Changing an antibody Fv against a Dabb family protein

The target was a Dabb family protein from Kiritimatiellota, possibly a single domain of it: MIKHIVIWTMKEEATLEQKTEMKNRLEALDGKVSELRKIEVGIDDDSGTISLTSEFDSIDDLNAYQEHPDHQAVVGLVRTLVCSRIACDYTA

The starting Fv, numbered sequentially along each chain: VH: EVQLQQSGAELARPGASVKLSCKASGYTKTPPSHQWVKQRPGQGLEWIGAIGIAYGDARYIQNFKGKATLTADKSSSTAYMQLSSLASEDSAVYYCARINFYDTPEKDDYWGQGTSVTVSS VL: DIVMTQSPASLSMAIGEKVTIRCITSTDVYTFINWYQQKPGEPPKLLISENGTRQPGVPSRFSSSGYGTDFVFTIENMLSEDVADYYCLQAFGLILTFGGGTKLEIK

In silico complex, binder last:
């Protein structure tokens, strides 16, 4: 079991509507990407961050998820809203 | 370390097809889209398209739709580009590359050595 | 496809002079411009990635600035080893596009 955790620092100008769209589009990958076992996105307006928690059966499945065209389209939106990204991948 | 190994030089006649290969090794976390770039002698760089190894989904810049066909073999981590209906303007060096274009912590690019294609009558 | 207009196409500079290369995009690419150096017989080498980020080992005399559609690449104090072709690349979209290139020579 691979856990894929991401925290983004959001741009100050990113609106709640934009952050909600980012959350919704990321979570909508559930059921579209067969390698994606679990996904949850949280918005923390107090810290100006958004977090993603996701699970995969293997590192190969995580890599396939990152290449998936639907994921790439969501990354296009994410890149316009964020200042920075930190990721943590570990075996659970 | 990530390495992109390209197939050897090609000599072809006008109207023929060639199939170039690019084998990736050494990556473990962020697989590249295998990207293809053309460069004619003494001329600039032209991005052709990209393909993901896992899903085989290809995308192309408009000028290369119909000219280039990208395929992939997940089991060998190898991407292929077929160039069809070859003409003199297809004579070039073709690179495969991993160009970092996502908002990721990875800043590195990886480039193959290039494959020379010569189309002669 | 995003059109990239890079200028000048060629440039002759003396050692120690400042080199300026401009890249204009047809649509907003935010900060997602890469700059490449290419010497004869070699693949391109990434010098500066998105948001003006210099790659490891790239001297501080290389820099880039800009946001949106108008970007500038600068070499302070040109050296003979900087003779090469230079390219911008928009790295925002799923379809990437290079600028037309700039041939940099010693005057």
């Amino acid at each position: 079991m691979i856990k894929h955790i991401v925290i983004w620092t959001m741009k100050e100008e990113a609106t709640l509507e934009q952050k909600t769209e980012m959350k919704n589009r990321l979570e909508a990958l559930d059921g579209k990407v067969s390698e994606l076992r679990k996904i949850e996105v949280g918005i923390d307006d107090d810290s100006g961050t958004i977090s993603l928690t996701s699970e995969f059966d293997s590192i190969d499945d995580l890599n396939a998820y990152q290449e998936h065209p639907d994921h790439q389209a969501v990354v296009g939106l994410v890149r316009t809203l964020v200042c920075s990204r930190i990721a943590c991948d570990y075996t659970a | 370390e990530v390495q992109l190994q390209q197939s050897g030089a090609e000599l072809a006649r006008p109207g023929a097809s060639v199939k170039l290969s690019c084998k990736a090794s050494g990556y473990t976390k962020t697989p590249p889209s295998h990207q293809w770039v053309k460069q004619r002698p003494g001329q600039g760089l032209e991005w052709i398209g990209a393909i993901g190894i896992a899903y085989g989904d290809a995308r192309y810049i408009q000028n290369f739709k119909g000219k280039a066909t990208l395929t992939a073999d997940k089991s060998s981590s190898t991407a292929y580009m077929q160039l069809s209906s070859l003409a003199s303007e297809d004579s070039a060096v073709y690179y495969c590359a991993r160009i970092n274009f996502y908002d990721t912590p990875e800043k590195d690019d990886y480039w193959g050595q290039g494959t020379s294609v010569t189309v002669s009558s | 496809d995003i059109v990239m207009t890079q200028s000048p196409a060629s440039l002759s500079m003396a050692i120690g002079e400042k080199v300026t290369i401009r890249c204009i995009t047809s649509t907003d690419v935010y900060t997602f411009i890469n700059w490449y150096q290419q010497k004869p017989g070699e693949p391109p080498k990434l010098l500066i990635s998105e948001n003006g980020t210099r790659q490891p080992g790239v001297p501080s005399r290389f820099s880039s600035s800009g946001y949106g559609t108008d970007f500038v690449f600068t070499i302070e104090n040109m050296l003979s080893e900087d003779v090469a072709d230079y390219y911008c690349l928009q790295a925002f979209g799923l379809i990437l596009t290079f600028g037309g290139g700039t041939k940099l020579e010693i005057k």

All structures and binding changes here were computed by a predictive model, not measured.

Changing P to G at VH position 32 yielded a binder predicted to grip the target more firmly than the starting Fv. This CDR-H1 proline had only grazed target E67, whereas the glycine's backbone hydrogen bonded to target Q66 and Q72. Removing proline's ring frees a backbone NH and loosens the loop, which may have let it settle. VH Y27 also gained contacts with target I59, L62 and D89, although VH P31 left target N63 and E67, and VL Y30 left target T80. This design became the reference.

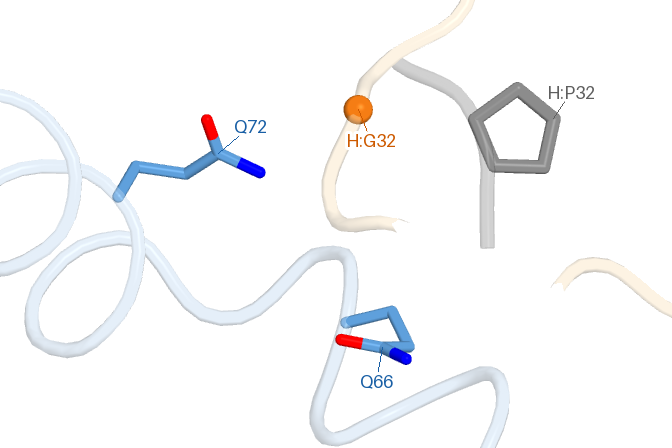
P to G at VH 32 near target Q66 and Q72, with the old binder overlaid on the new pose (old side chain gray, new orange, target blue). The close-ups each come from a single predicted structure, whose polar contacts are dashed; the text counts only contacts that most of the models share.

The next design combined Y to S at VH 55, E to N at VH 106 and I to T at VL 95, and was predicted to be a far looser binder than the reference. Y55 in CDR-H2 had hydrogen bonded to target E35 and lain against A64, E67, H68 and P69, while the other two residues had little or no contact. Serine is too short to cover that patch, a plausible cause, though the model could not place this variant reliably.

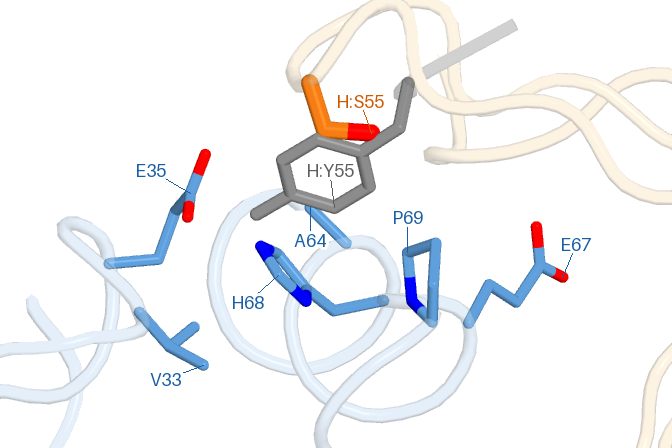
Y to S at VH 55, with target E35, A64, E67, H68 and P69.

Introduced together, Y to F at VH 27, P to I at VH 31 and F to I at VL 32 were a large setback for predicted binding. Phenylalanine lacks the hydroxyl with which Y27 bonded to target D89. P31 had rested on target H71 and V75, and the VL F32 ring on target R79. With no dependable pose, the three effects could not be separated.

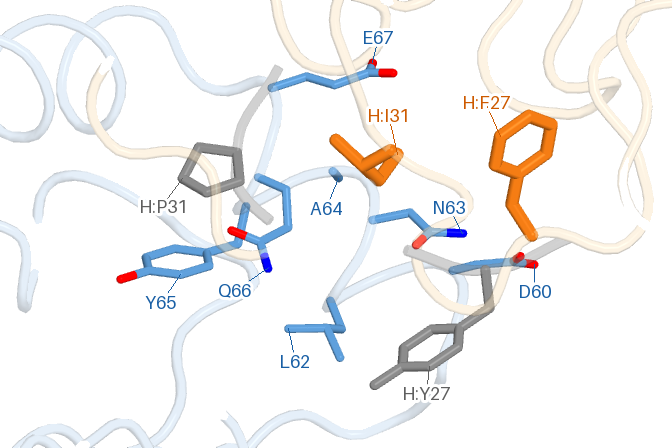
P to I at VH 31 and Y to F at VH 27, overlaid on the reference pose near target L62, N63, Q66 and E67.

Three VH changes, G to R at 26, G to R at 32 and D to N at 103, gave a much weaker modelled grip. G26 and D103 had only brushed the target, while G32 made the backbone bonds to target Q66 and Q72. Two long, charged side chains may have disturbed CDR-H1, but the model offered no trustworthy pose to confirm it.

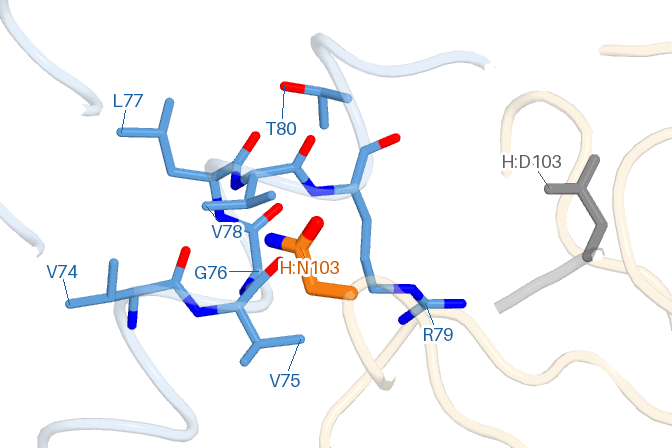
D to N at VH 103, overlaid on the reference pose beside target V74 through T80.

Next came E to P at VL position 50 alone, and the predicted binding was far looser. This CDR-L2 glutamate had formed a salt bridge with target R79. Proline has no charge to offer the arginine and can also distort a loop. Either could explain the loss, and the complex was too uncertain to tell which.

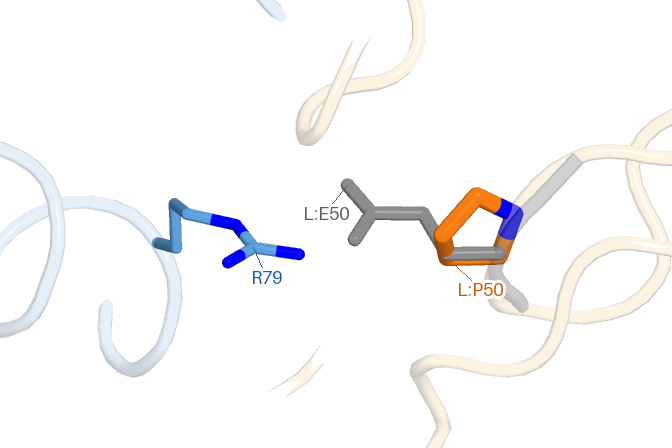
E to P at VL 50, overlaid on the reference pose beside target R79.

Combining I to M at VH 53, Y to F at VH 102 and L to F at VL 94 set predicted binding back sharply. I53 had bonded to target E67 through its backbone, Y102 in CDR-H3 had leaned on target V75, R79 and R85, and L94 had no stable contact. These are fairly conservative changes, and the old contacts did not explain why the model lost its hold on the pose.

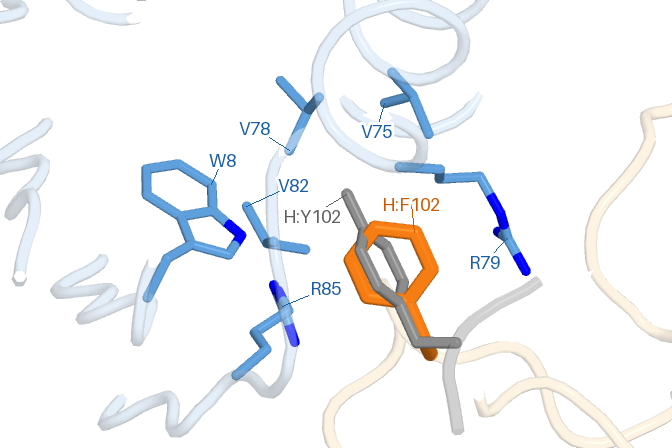
Y to F at VH 102, with target W8, V75, R79 and R85.

Changing T to S at VH position 104 yielded a binder expected to grip less firmly. The CDR-H3 threonine had sat against target R85. Serine keeps the hydroxyl but drops a methyl group, which may have supported that contact or the loop's shape. The variant's placement was uncertain.

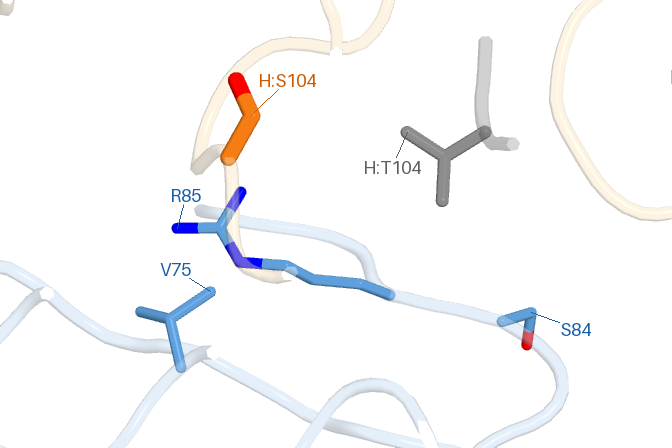
T to S at VH 104, overlaid on the reference pose near target V75, S84 and R85.

With P to R at VH position 31, the Fv was predicted to be a much looser binder, and no reliable pose emerged. Proline had offered a compact, nonpolar surface to target H71 and V75. A long, charged arginine probably suited that spot poorly, and it also removed a restraint on the loop.

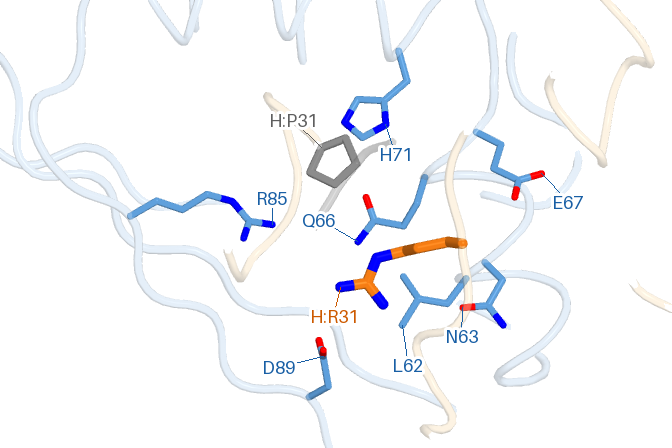
P to R at VH 31, overlaid on the reference pose near target Q66, E67, H71 and R85.

In VH, T to V at 28, G to E at 32 and G to E at 52 were together a large setback for computed binding. T28 had lightly touched target N63 and Q66, G32 had bonded to Q66 and Q72, and G52 had skimmed E67. The new glutamates may have been repelled by target E67, although the model gave no settled complex to check.

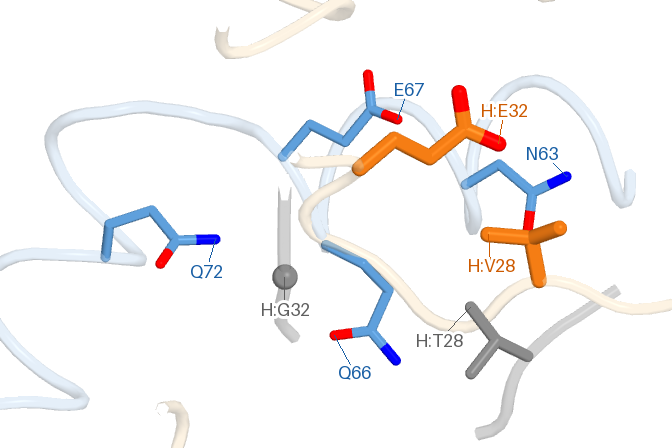
G to E at VH 32 and T to V at VH 28, overlaid on the reference pose near target N63, Q66, E67 and Q72.

Changing G to K at VH 52, E to V at VL 50 and A to I at VL 91 gave a far weaker predicted grip, with no credible pose. Lysine might have complemented target E67, but valine removed the salt bridge to target R79, and isoleucine added bulk where A91's backbone bonded to that same arginine. The result fitted a need for an acid at VL 50 without isolating it.

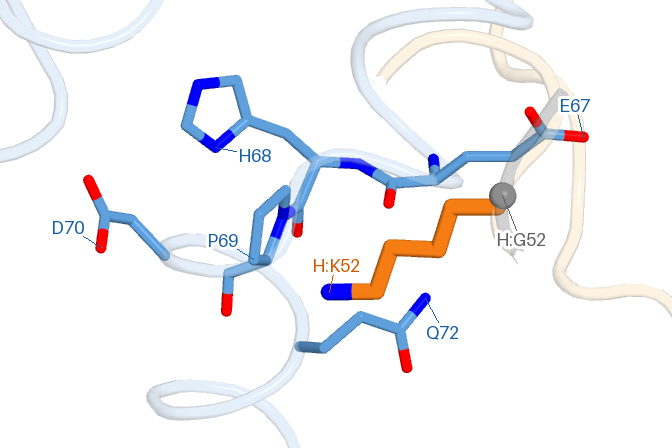
G to K at VH 52, overlaid on the reference pose near target E67, H68 and P69.

Another design carried Y to S at VH 27, G to S at VH 32 and F to V at VL 32, and was modelled as a far looser binder. It altered the glycine bonded to target Q66 and Q72 and removed two rings, one against target I59, L62 and D89, the other against R79. Lost packing was a reasonable suspect, but the pose was unresolved.

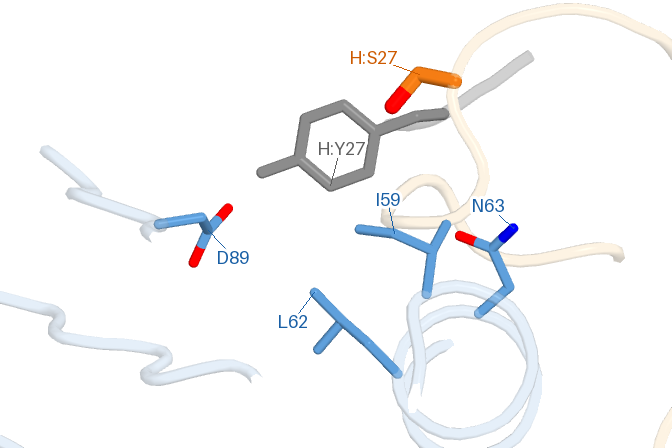
Y to S at VH 27, overlaid on the reference pose near target I59, L62, N63 and D89.

Introduced into VH, K to R at 29, S to F at 33 and A to Y at 54 improved predicted binding, and the pose shifted. R29 gave up lysine's bonds to target Q66, R85 and A87 for a salt bridge with D89. F33 lay against target E67 and Q72, where serine had hardly reached Q72. Y54 kept alanine's contacts with target A64 and E67, extended over D60 and N63, and hydrogen bonded to D60.

Elsewhere, VH framework residue K74 paired with target D60 and VH D103 settled against R85, while VH Y27 lost its hold on I59 and L62 and its bond to D89. The larger side chains seemed to cover more of the target's helical surface, though none could be credited alone. All three changes went into the new reference.

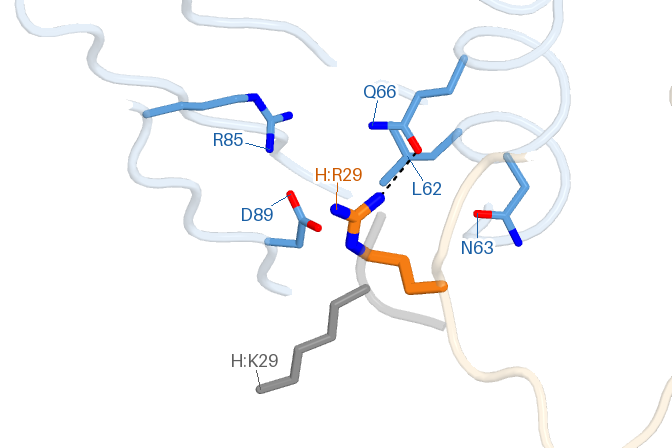
K to R at VH 29 near target Q66, R85 and D89, with the old binder overlaid on the new pose.

Changing Y to H at VH position 55 left the predicted grip about as firm. Histidine lost the bond to target E35 but bonded to the backbone of A64, and kept contact with H68 and the backbone bond to E67. The links from VH Y54 and K74 to target D60 also disappeared. A smaller polar ring could apparently serve here, but the reference kept tyrosine.

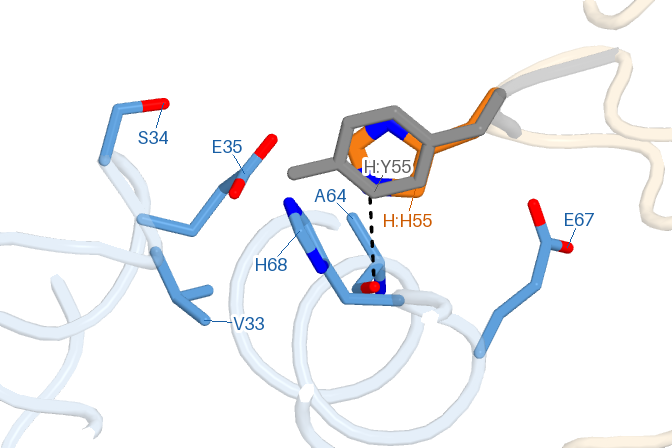
Y to H at VH 55, with target E35, A64, E67 and H68.

The following design had F to L at VH 101, D to T at VH 103 and F to L at VL 92, and was predicted to bind more loosely. L101 kept the backbone bond to target R79 but no longer packed against it. T103 lost aspartate's salt bridge with target R85. VL L92 traded packing on target T80 for a backbone bond to R79, while VH D57 left target P69 and VL Y30 left T80. Backbone bonds apparently did not make up for the lost packing and charge.

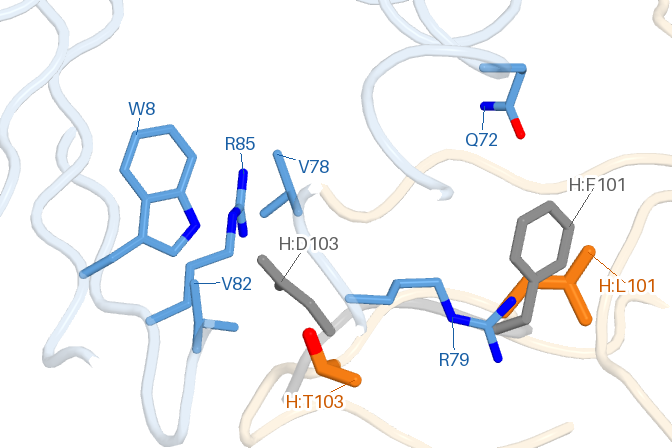
D to T at VH 103 and F to L at VH 101, with target W8, Q72, R79 and R85.

On its own, R to Y at VH position 29 was roughly neutral for predicted binding. Tyrosine gave up the salt bridge with target D89 and rested on N63 instead, suggesting that the bridge was replaceable. The reference retained arginine.

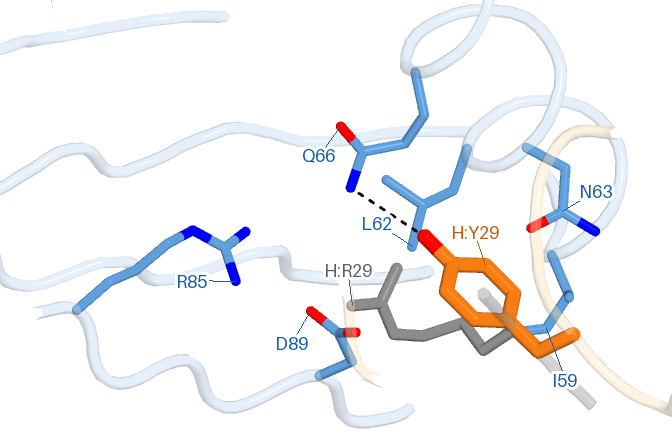
R to Y at VH 29, with target N63, Q66, R85 and D89.

Three VH changes, G to Y at 32, F to L at 33 and Y to F at 102, yielded a firmer predicted grip and were kept. In the shifted pose, G32 had only grazed target E67, and tyrosine did likewise, so glycine was not indispensable. L33 preserved the contacts with target E67 and Q72. F102 left target R85 for Q72 and V75, and VH F101 also reached V75. That nonpolar packing may have outweighed VH D57 drawing near the like-charged target E67. The same change at 102 had appeared in a much weaker design, so its value could not be judged apart from its companions.

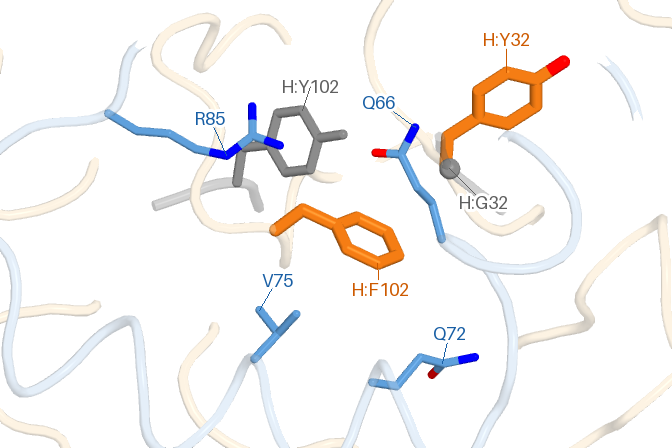
Y to F at VH 102 and G to Y at VH 32, with target Q66, Q72, V75 and R85.

This design was the best overall, predicted to bind far better than the start, with moderate confidence in its interface. It carried R29, Y32, L33, Y54 and F102, all in VH: VH: EVQLQQSGAELARPGASVKLSCKASGYTRTPYLHQWVKQRPGQGLEWIGAIGIYYGDARYIQNFKGKATLTADKSSSTAYMQLSSLASEDSAVYYCARINFFDTPEKDDYWGQGTSVTVSS VL: DIVMTQSPASLSMAIGEKVTIRCITSTDVYTFINWYQQKPGEPPKLLISENGTRQPGVPSRFSSSGYGTDFVFTIENMLSEDVADYYCLQAFGLILTFGGGTKLEIK

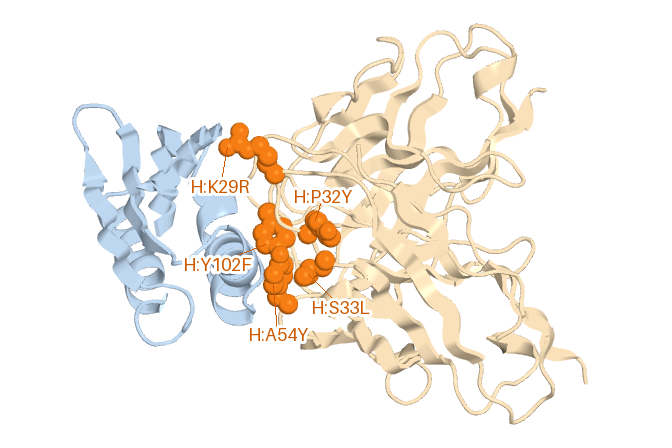
The final complex, with the target pale blue, the binder pale orange and side chains that differ from the start as orange spheres.

Overall, the predictions favored a binder that covered the target's helical surface and paired with its charges. Around target R79 and T80, they favored an acid at VL 50, aromatic rings at VL 30, 32 and 92, and backbone bonds from VL 91 and VH 101. Target Q72 and V75 were covered by phenylalanines at VH 101 and 102, with VH R59 bonding to Q72 and VH D103 pairing with R85. Along target D60 to H68, the preferred design had backbone bonds from VH 53 to 55 to E67, tyrosine at VH 54, a polar ring at VH 55 and a sizeable nonpolar residue at VH 33. VH 29 accepted either arginine or tyrosine.

The clearest changes to avoid, each predicted to weaken binding on its own, were proline at VL 50, arginine at VH 31 and serine at VH 104. Shrinking the rings at VH 55, VH 101, VL 32 or VL 92 to nonaromatic residues, or adding acids near target E67, also looked unfavorable, though that evidence came only from combined changes.